Interviewer: The target is a response regulator from Gulosibacter, with this sequence: MAPTSVVIVEPHLLVREGFSLILGAHPDFSVVGTADSVDAMVPLVNAEHPELLCVAAKFDDGTTVVDALERLLHVEGARPRVLLLTGKRDDEVVEVATRRGVVGVISKFSTPEDIVLAVRAAVRPDAAPAAR

The starting nanobody, numbered sequentially along its chain, is: ELQLVESGGGLVQAGGSLTVSCAASGRPLFDLPSGWSRQAPGKERELVAVILPPGFDIYADTVKGRFTISRDNAKNTLYLQMNSLKPEDTAMYYCAADDDEEGRKLYWGQGTQVTVSG

Modelled complex:
Amino acid sequence: MAPTSVVIVEPHLLVREGFSLILGAHPDFSVVGTADSVDAMVPLVNAEHPELLCVAAKFDDGTTVVDALERLLHVEGARPRVLLLTGKRDDEVVEVATRRGVVGVISKFSTPEDIVLAVRAAVRPDAAPAAR
Amino acid sequence: ELQLVESGGGLVQAGGSLTVSCAASGRPLFDLPSGWSRQAPGKERELVAVILPPGFDIYADTVKGRFTISRDNAKNTLYLQMNSLKPEDTAMYYCAADDDEEGRKLYWGQGTQVTVSG
């Protein structure tokens, strides 16, 4: 069974590499690249065609996940799903990104187990059958 | 401004143990992602261990079970306890912390050399 291809887009090295280590320990995922900015994200997405992006809320150049979502409208092929990685002061950006169709939101300070669960849910957001 | 100073490196026999320390000043570490990377001569720098808030640890596969990262918040100091050392652990060990006060800056120490003989 082919692993889910993931790209991590996060400006902070320790968080970016920490996520790569967490996901790389699980054979159902393949981290096919990382980027530290929205500008670096775009060519990586076009080269690797990942199924999922884990994207930080804000970047050092003042861009946000909202800018990333806008850029993704113009990528080649199918658009990846986006899981938002939040920090401490991201509430307004989270609200906008949720309306713009991110498939989930997880704090970048969550436990490794919760991060893996969130990534699995983002790739396979199966709903439980409706119960009456 | 956050400043990081490593200490405790040295020469150790294969199979031995060593603890390196990273003293932080300028601001507290307790709510910052912080960790250790290493660089052997002629190789790329690699992450060894990181503590993410609220304080759980992540390790590279090459060191799992042998190395332990910890933090003493009262002393504002990060530690790496290295056991069962191997010659391939020989490297310059760098402390790092992500500080978001000035727009998500990454800070590095100057490094401490660990050399494993035998």
């Amino acid at each position: 069974m082919a692993p889910t291809s993931v790209v991590i887009v996060e400006p902070h090295l320790l968080v970016r590499e920490g996520f790569s280590l967490i996901l790389g320990a699980h054979p159902d995922f393949s981290v096919v690249g990382t980027a530290d900015s929205v500008d670096a994200m775009v060519p990586l997405v076009n080269a690797e065609h990942p199924e999922l992006l884990c994207v930080a809320a804000k970047f050092d150049d003042g861009t946000t996940v909202v800018d990333a979502l806008e850029r993704l409208l113009h990528v080649e092929g199918a658009r990846p799903r986006v899981l938002l990685l939040t920090g401490k002061r991201d509430d307004e950006v989270v609200e906008v990104a949720t309306r713009r169709g991110v498939v989930g939101v997880i704090s970048k300070f969550s436990t490794p187990e919760d991060i893996v669960l969130a990534v699995r849910a983002a790739v396979r957001p199966d709903a439980a059958p409706a119960a009456r | 401004e956050l400043q990081l100073v490593e200490s405790g490196g040295g020469l150790v026999q294969a199979g031995g143990s060593l603890t390196v320390s990273c003293a932080a000043s300028g601001r507290p570490l307790f709510d910052l992602p912080s960790g250790w990377s290493r660089q052997a001569p002629g190789k790329e720098r690699e992450l060894v261990a990181v503590i993410l808030p609220p304080g759980f640890d992540i390790y590279a596969d090459t060191v799992k079970g042998r190395f332990t990262i910890s933090r003493d918040n009262a002393k504002n100091t990060l530690y790496l306890q290295m056991n069962s050392l191997k010659p391939e652990d020989t490297a310059m060990y760098y402390c790092a912390a992500d500080d978001d006060e000035e727009g998500r800056k990454l800070y590095w120490g100057q490094g401490t050399q660990v050399t494993v003989s035998g």

Designer: Every structure and binding outcome here is predicted rather than measured.

Interviewer: The first trial makes F56L, I58Q and D98N in the binder. What do the original residues touch?

Designer: In CDR2, F56 lies against target residues F109 through P112, and I58 against G18, L21 and I22. In CDR3, D98 meets target H12 and L14. The calculation disfavors the set. It yields no reliable pose, so contacts cannot tell us why.

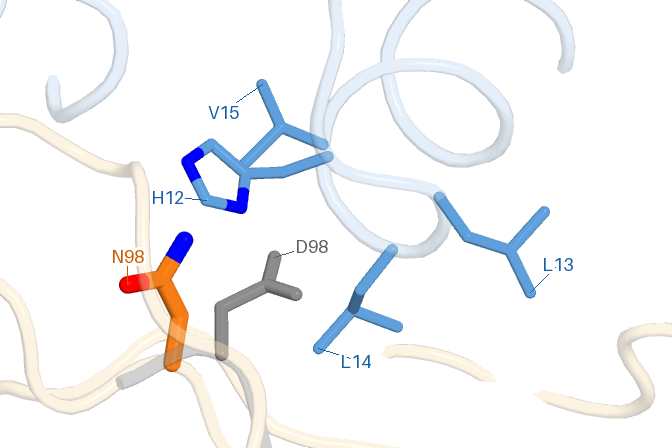
D98N near target H12, L13, L14 and V15, with the old side chain gray, the new one orange and target residues blue. Throughout, dashed lines are the polar contacts of just the one model drawn; only those that persist from model to model count as bonds in the text.

Interviewer: What about G35F, D98A and G103N?

Designer: Besides replacing D98, these add side chains where glycines graze target L14 and D60, respectively. The trial is computed to be unfavorable, with no dependable placement. The starting design remains the template, the best so far.

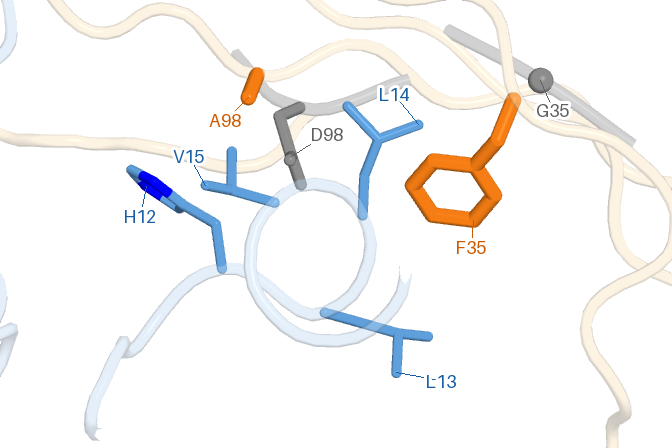
D98A and G35F beside target H12, L13, L14 and V15.

Interviewer: And P53G, Y59H, D98A and R104I?

Designer: P53 rests on target F109, Y59 skims target L21, and R104 brushes target H12, K58 and D60. Changing them along with D98 is disfavored by the calculation. The pose is uncertain, and no single mutation can be blamed.

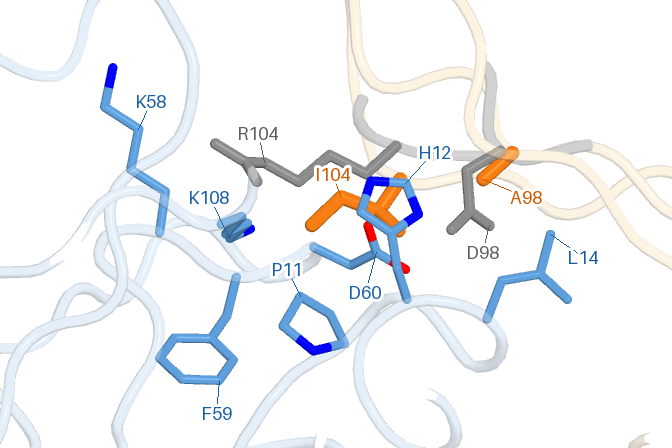
R104I and D98A with target H12, L14, K58, D60 and their neighbors.

Interviewer: What does R104G do alone?

Designer: It removes that lightly touching arginine side chain, and is computed to be neutral, so the template stays. Glycine still grazes target H12 and D60, though contacts slip elsewhere, including binder L47 with target L21. The arginine seems dispensable here.

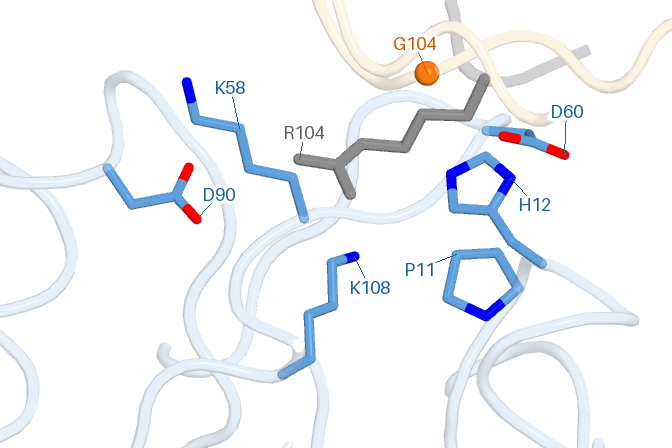
R104G near target H12, K58 and D60.

Interviewer: How about P53L, D98Y and G103R?

Designer: These enlarge the residues by target F109, H12 and D60, respectively. The calculation disfavors them. Crowding is possible, but there is no trustworthy pose to show it.

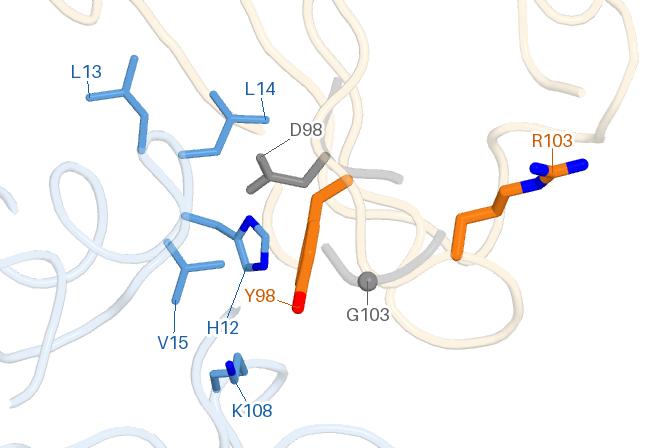
D98Y and G103R with target H12 through V15 and K108.

Interviewer: What happens with P54I?

Designer: This CDR2 proline only brushes target F109. Its replacement is computed to be unfavorable, leaving the binder without a convincing placement. Proline restricts the backbone, so it may matter more for loop shape than for contact.

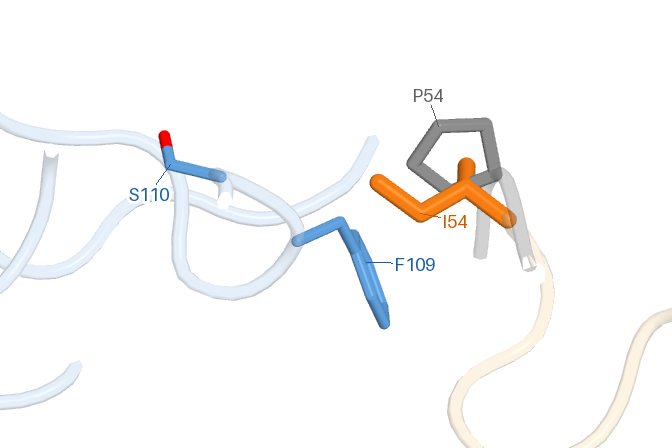
P54I beside target F109 and S110.

Interviewer: Next come G35L, F56L, A96L and R104Q.

Designer: G35 grazes target L14 and A96 sits against it, while F56 covers the target's F109 stretch and R104 skims its H12. This combination is disfavored by the calculation. With the pose unresolved, overfilling the space around L14 is only a guess.

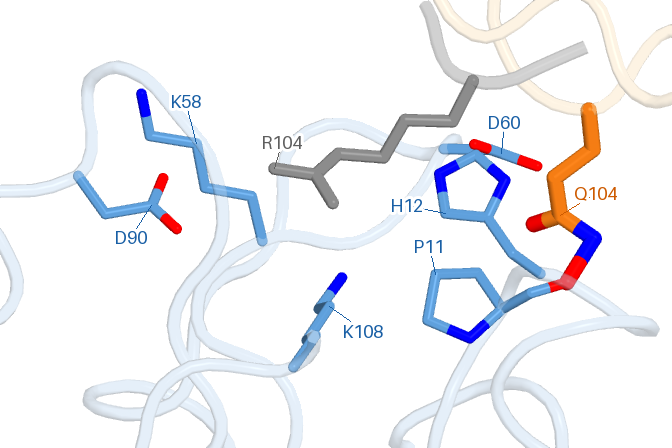
R104Q near target H12, K58 and D60.

Interviewer: And F56W, I58Y, D98W and G103W?

Designer: Large aromatics replace the residues facing the target's F109 stretch, its G18 to I22 helix surface, H12 and D60. The result is computed to be unfavorable. No clear pose emerges, so the cause stays open.

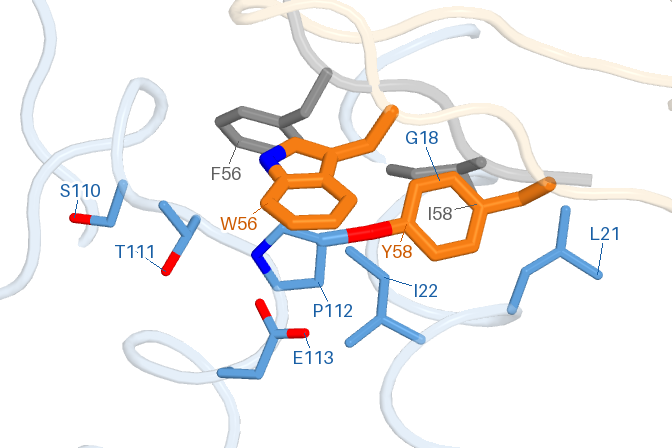
F56W and I58Y with target G18, L21, I22 and S110 through E113.

Interviewer: What about P53S by itself?

Designer: The proline rests on target F109. The calculation rates serine about the same, and the template is unchanged. S53 keeps that contact and hydrogen-bonds to F109's backbone, but binder F56 loses target F109 and S110. Gain and loss may cancel.

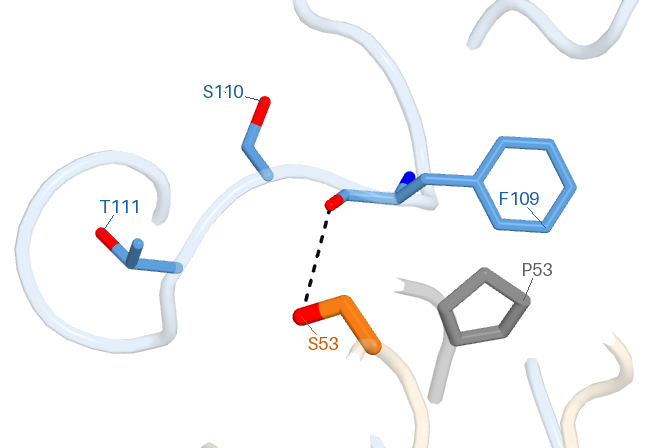
P53S beside target F109, S110 and T111.

Interviewer: And D98T by itself?

Designer: The aspartate touches target H12 and L14. Threonine is disfavored by the calculation and gives no reliable pose. This isolates position 98 as sensitive, perhaps because it needs a negative charge or tolerates branching near the backbone poorly.

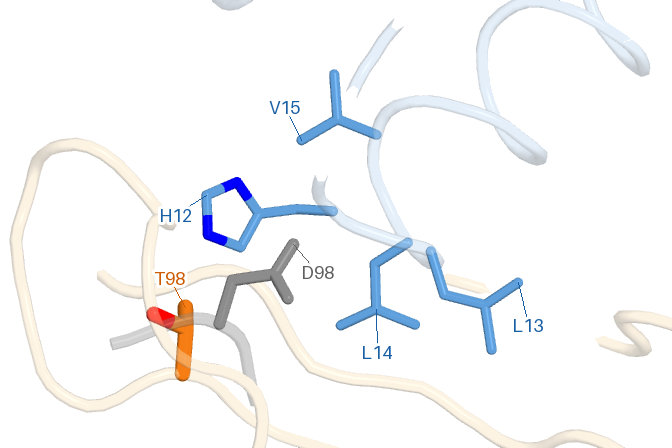
D98T near target H12, L13, L14 and V15.

Interviewer: What does P33L do?

Designer: P33, in CDR1, lies against target V15. Leucine is strongly favored by the calculation, and this design becomes the template. L33 reaches target K108 and F109. In the framework, R45 and L47 gain target L13, and L47 trades target L21 for L14. Binder F56 lets go of target F109 and S110. A longer hydrophobic side chain on a freer backbone probably lets the binder settle differently.

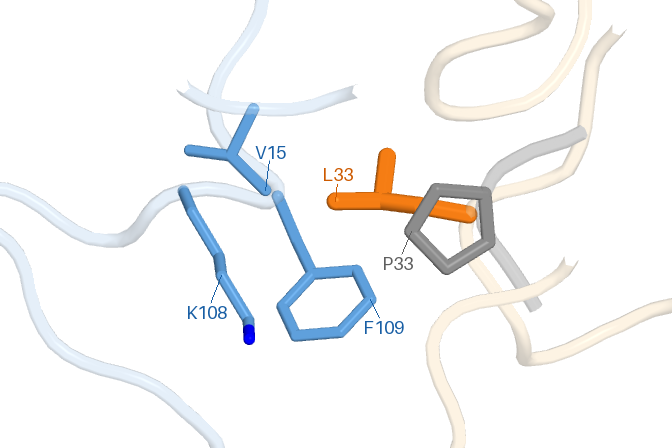
P33L with target V15, K108 and F109.

Interviewer: How do G55D, F56S, D100T and R104A fare?

Designer: In this template, G55 has no steady partner and F56 touches target T111 and P112. D100 forms a salt bridge with target K108 and a hydrogen bond to K88's backbone. R104 pairs with target E10 and bonds to K58's backbone. The set is computed to be unfavorable and is dropped. D55 stays unengaged, S56 keeps only P112, T100 and A104 meet target H12, and A104's backbone bonds to target D60. Losing both salt bridges, plus binder D31's with target K88, may be the cost.

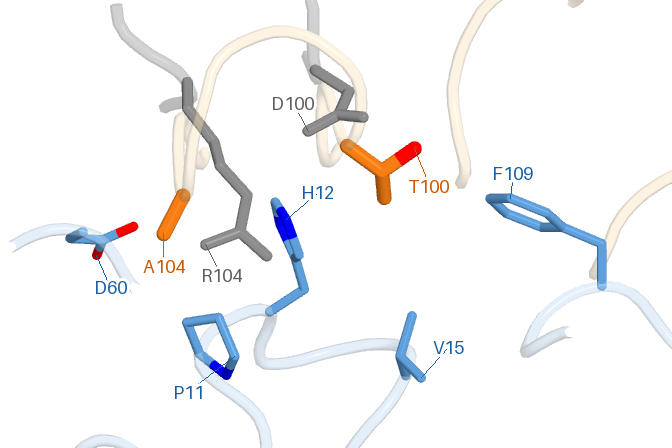
R104A and D100T near target P11, H12, V15, D60 and F109, with the old binder laid onto the new pose.

Interviewer: What about P53S, F56S and D98E?

Designer: P53 touches target F109, and F56 target T111 and P112. D98 bonds to target H12 and pairs with K108, but sits near the target's like-charged E10. The calculation favors this trial by a wide margin, making it the template.

The pose shifts. S53 and S56 hydrogen-bond to the backbones of target F109 and S110. E98 lies along target H12, L13 and L14, bonding to the backbone of both leucines. They begin a helix, where exposed amide groups suit a carboxylate, so glutamate's extra reach plausibly helps, though no trial isolates it. Binder R45 also pairs with target E17 and binder L52 meets target V15, while binder D31 loses target K88.

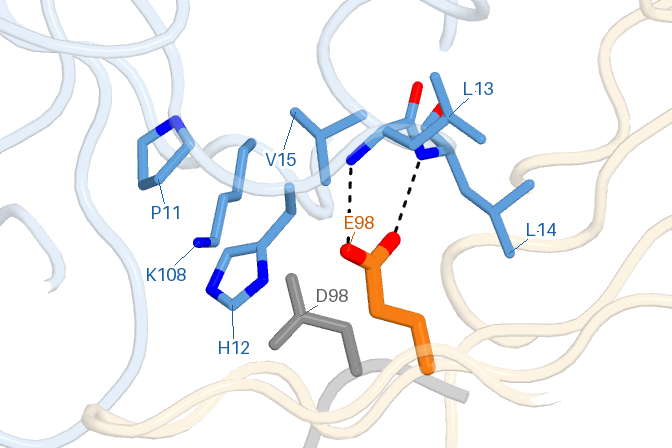
D98E with target P11 through V15 and K108.

Interviewer: Then S34T, I58L and E101A?

Designer: S34 grazes target L14, I58 sits against target G18, L21 and I22, and E101 brushes target H12 and R89. These mutations are computed to be strongly unfavorable, so the template holds. T34 still only grazes, A101 has no steady contact, and L58 exchanges target L21 for P112. Binder S56 also loses its hydrogen bond. Isoleucine's shape may fit the helix better, but the other mutations could contribute.

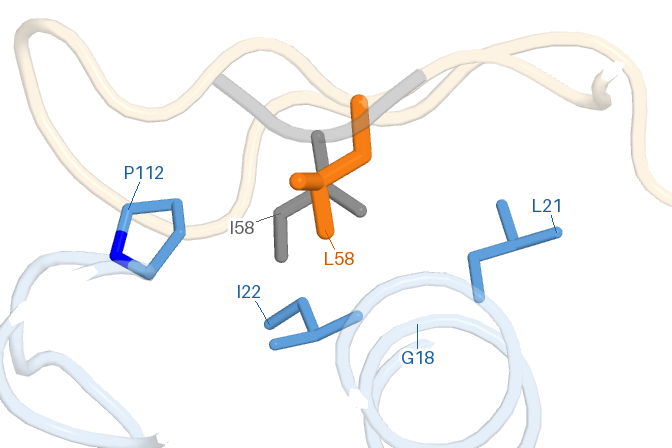
I58L beside target G18, L21, I22 and P112.

Interviewer: What comes of L33F, S34R, D57L and D100T?

Designer: L33 and D100 both touch target F109, while S34 and D57 skim target L14 and P112, respectively. The set is favored by the calculation, and all four enter the template. F33 spreads across target H12, L14, V15 and F109, and T100 keeps F109 while hydrogen-bonding to target K88. R34 and L57 remain marginal contacts. Elsewhere, binder A96 gains target L14, and CDR3 adds contacts with target H12 and K58. The ring probably fills this largely hydrophobic patch better, though the credit belongs to the group.

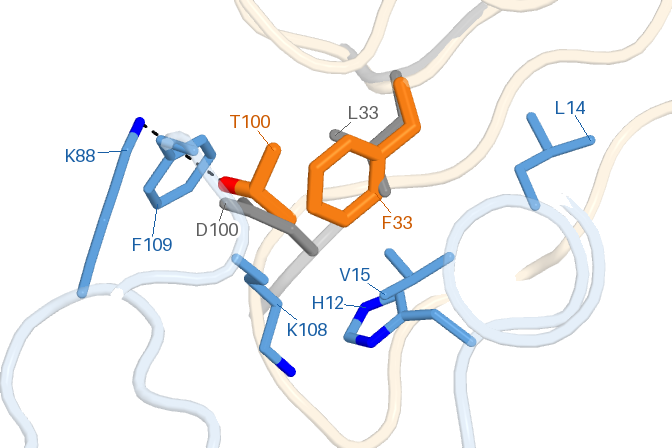
L33F and D100T with target H12, L14, V15, K88, K108 and F109.

Interviewer: And S56A, I58N and T100L?

Designer: S56 bonds to target S110's backbone, I58 covers the target helix, and T100 bonds to target K88. The calculation heavily disfavors the trial, and it is not kept. Both hydrogen bonds vanish, L100 turns to target H12 and V15, and N58 retains only target I22. Removing hydroxyls from polar partners while putting an amide on a hydrophobic surface is a likely explanation.

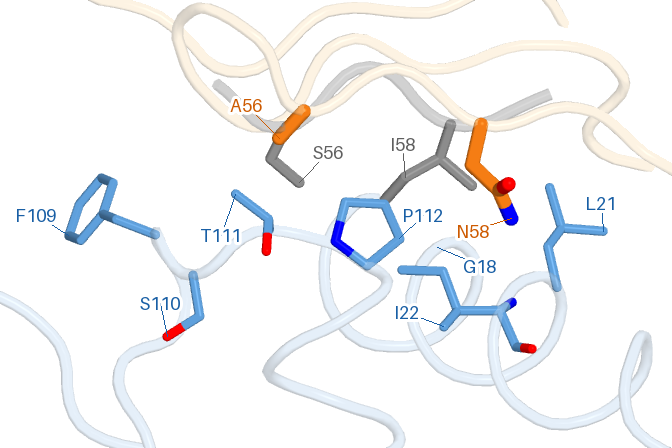
I58N and S56A with target G18, L21, I22 and F109 through P112.

Interviewer: What about E101S?

Designer: E101 makes a backbone hydrogen bond to target H12 and a salt bridge with target R89. The mutation is computed to be about neutral, leaving the template in place. Serine keeps the backbone bond without the salt bridge, suggesting that the charge pair adds little.

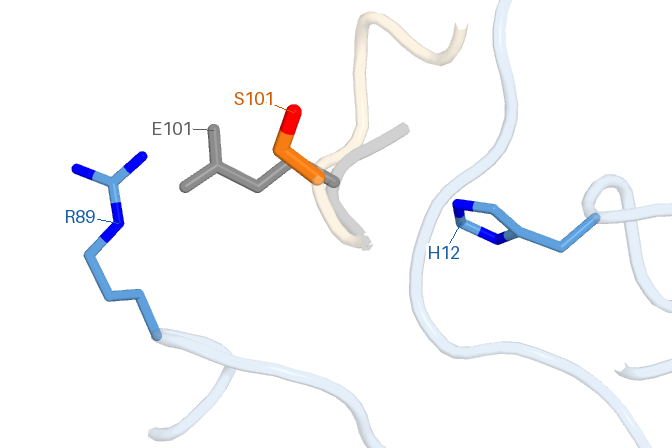
E101S beside target H12 and R89.

Interviewer: Which design is best overall?

Designer: The one carrying P33F, S34R, P53S, F56S, D57L, D98E and D100T relative to the start. It is computed to be far more favorable, with a confidently predicted interface. Its sequence is: ELQLVESGGGLVQAGGSLTVSCAASGRPLFDLFRGWSRQAPGKERELVAVILSPGSLIYADTVKGRFTISRDNAKNTLYLQMNSLKPEDTAMYYCAAEDTEEGRKLYWGQGTQVTVSG

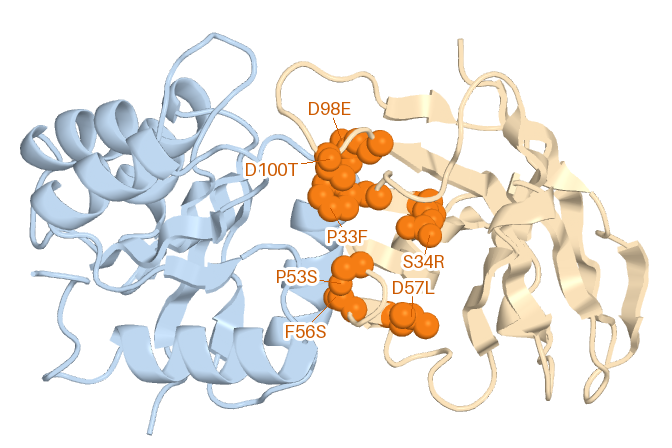
The final complex, with the target pale blue, the binder pale orange and side chains that differ from the start as orange spheres.

Interviewer: So what does this target want from a binder?

Designer: The predictions favor hydrophobic cover for the target helix from L13 to I22. That means a large nonpolar residue at binder position 33, also reaching target F109, and isoleucine at 58, supported by binder L47, V50, L52, A96, L106 and W108.

Around that patch, they favor hydrogen bonds: glutamate at 98 for the start of the target helix, serines at 53 and 56 for the backbone of target F109 and S110, and threonine at 100 for target K88. These arrive in groups, so their individual worth is uncertain.

The predictions argue against isoleucine in place of binder P54 and threonine at 98. On the less direct evidence of combined mutations, they also suggest avoiding other uncharged residues at 98, replacements for I58, and loss of the hydroxyls at 56 and 100.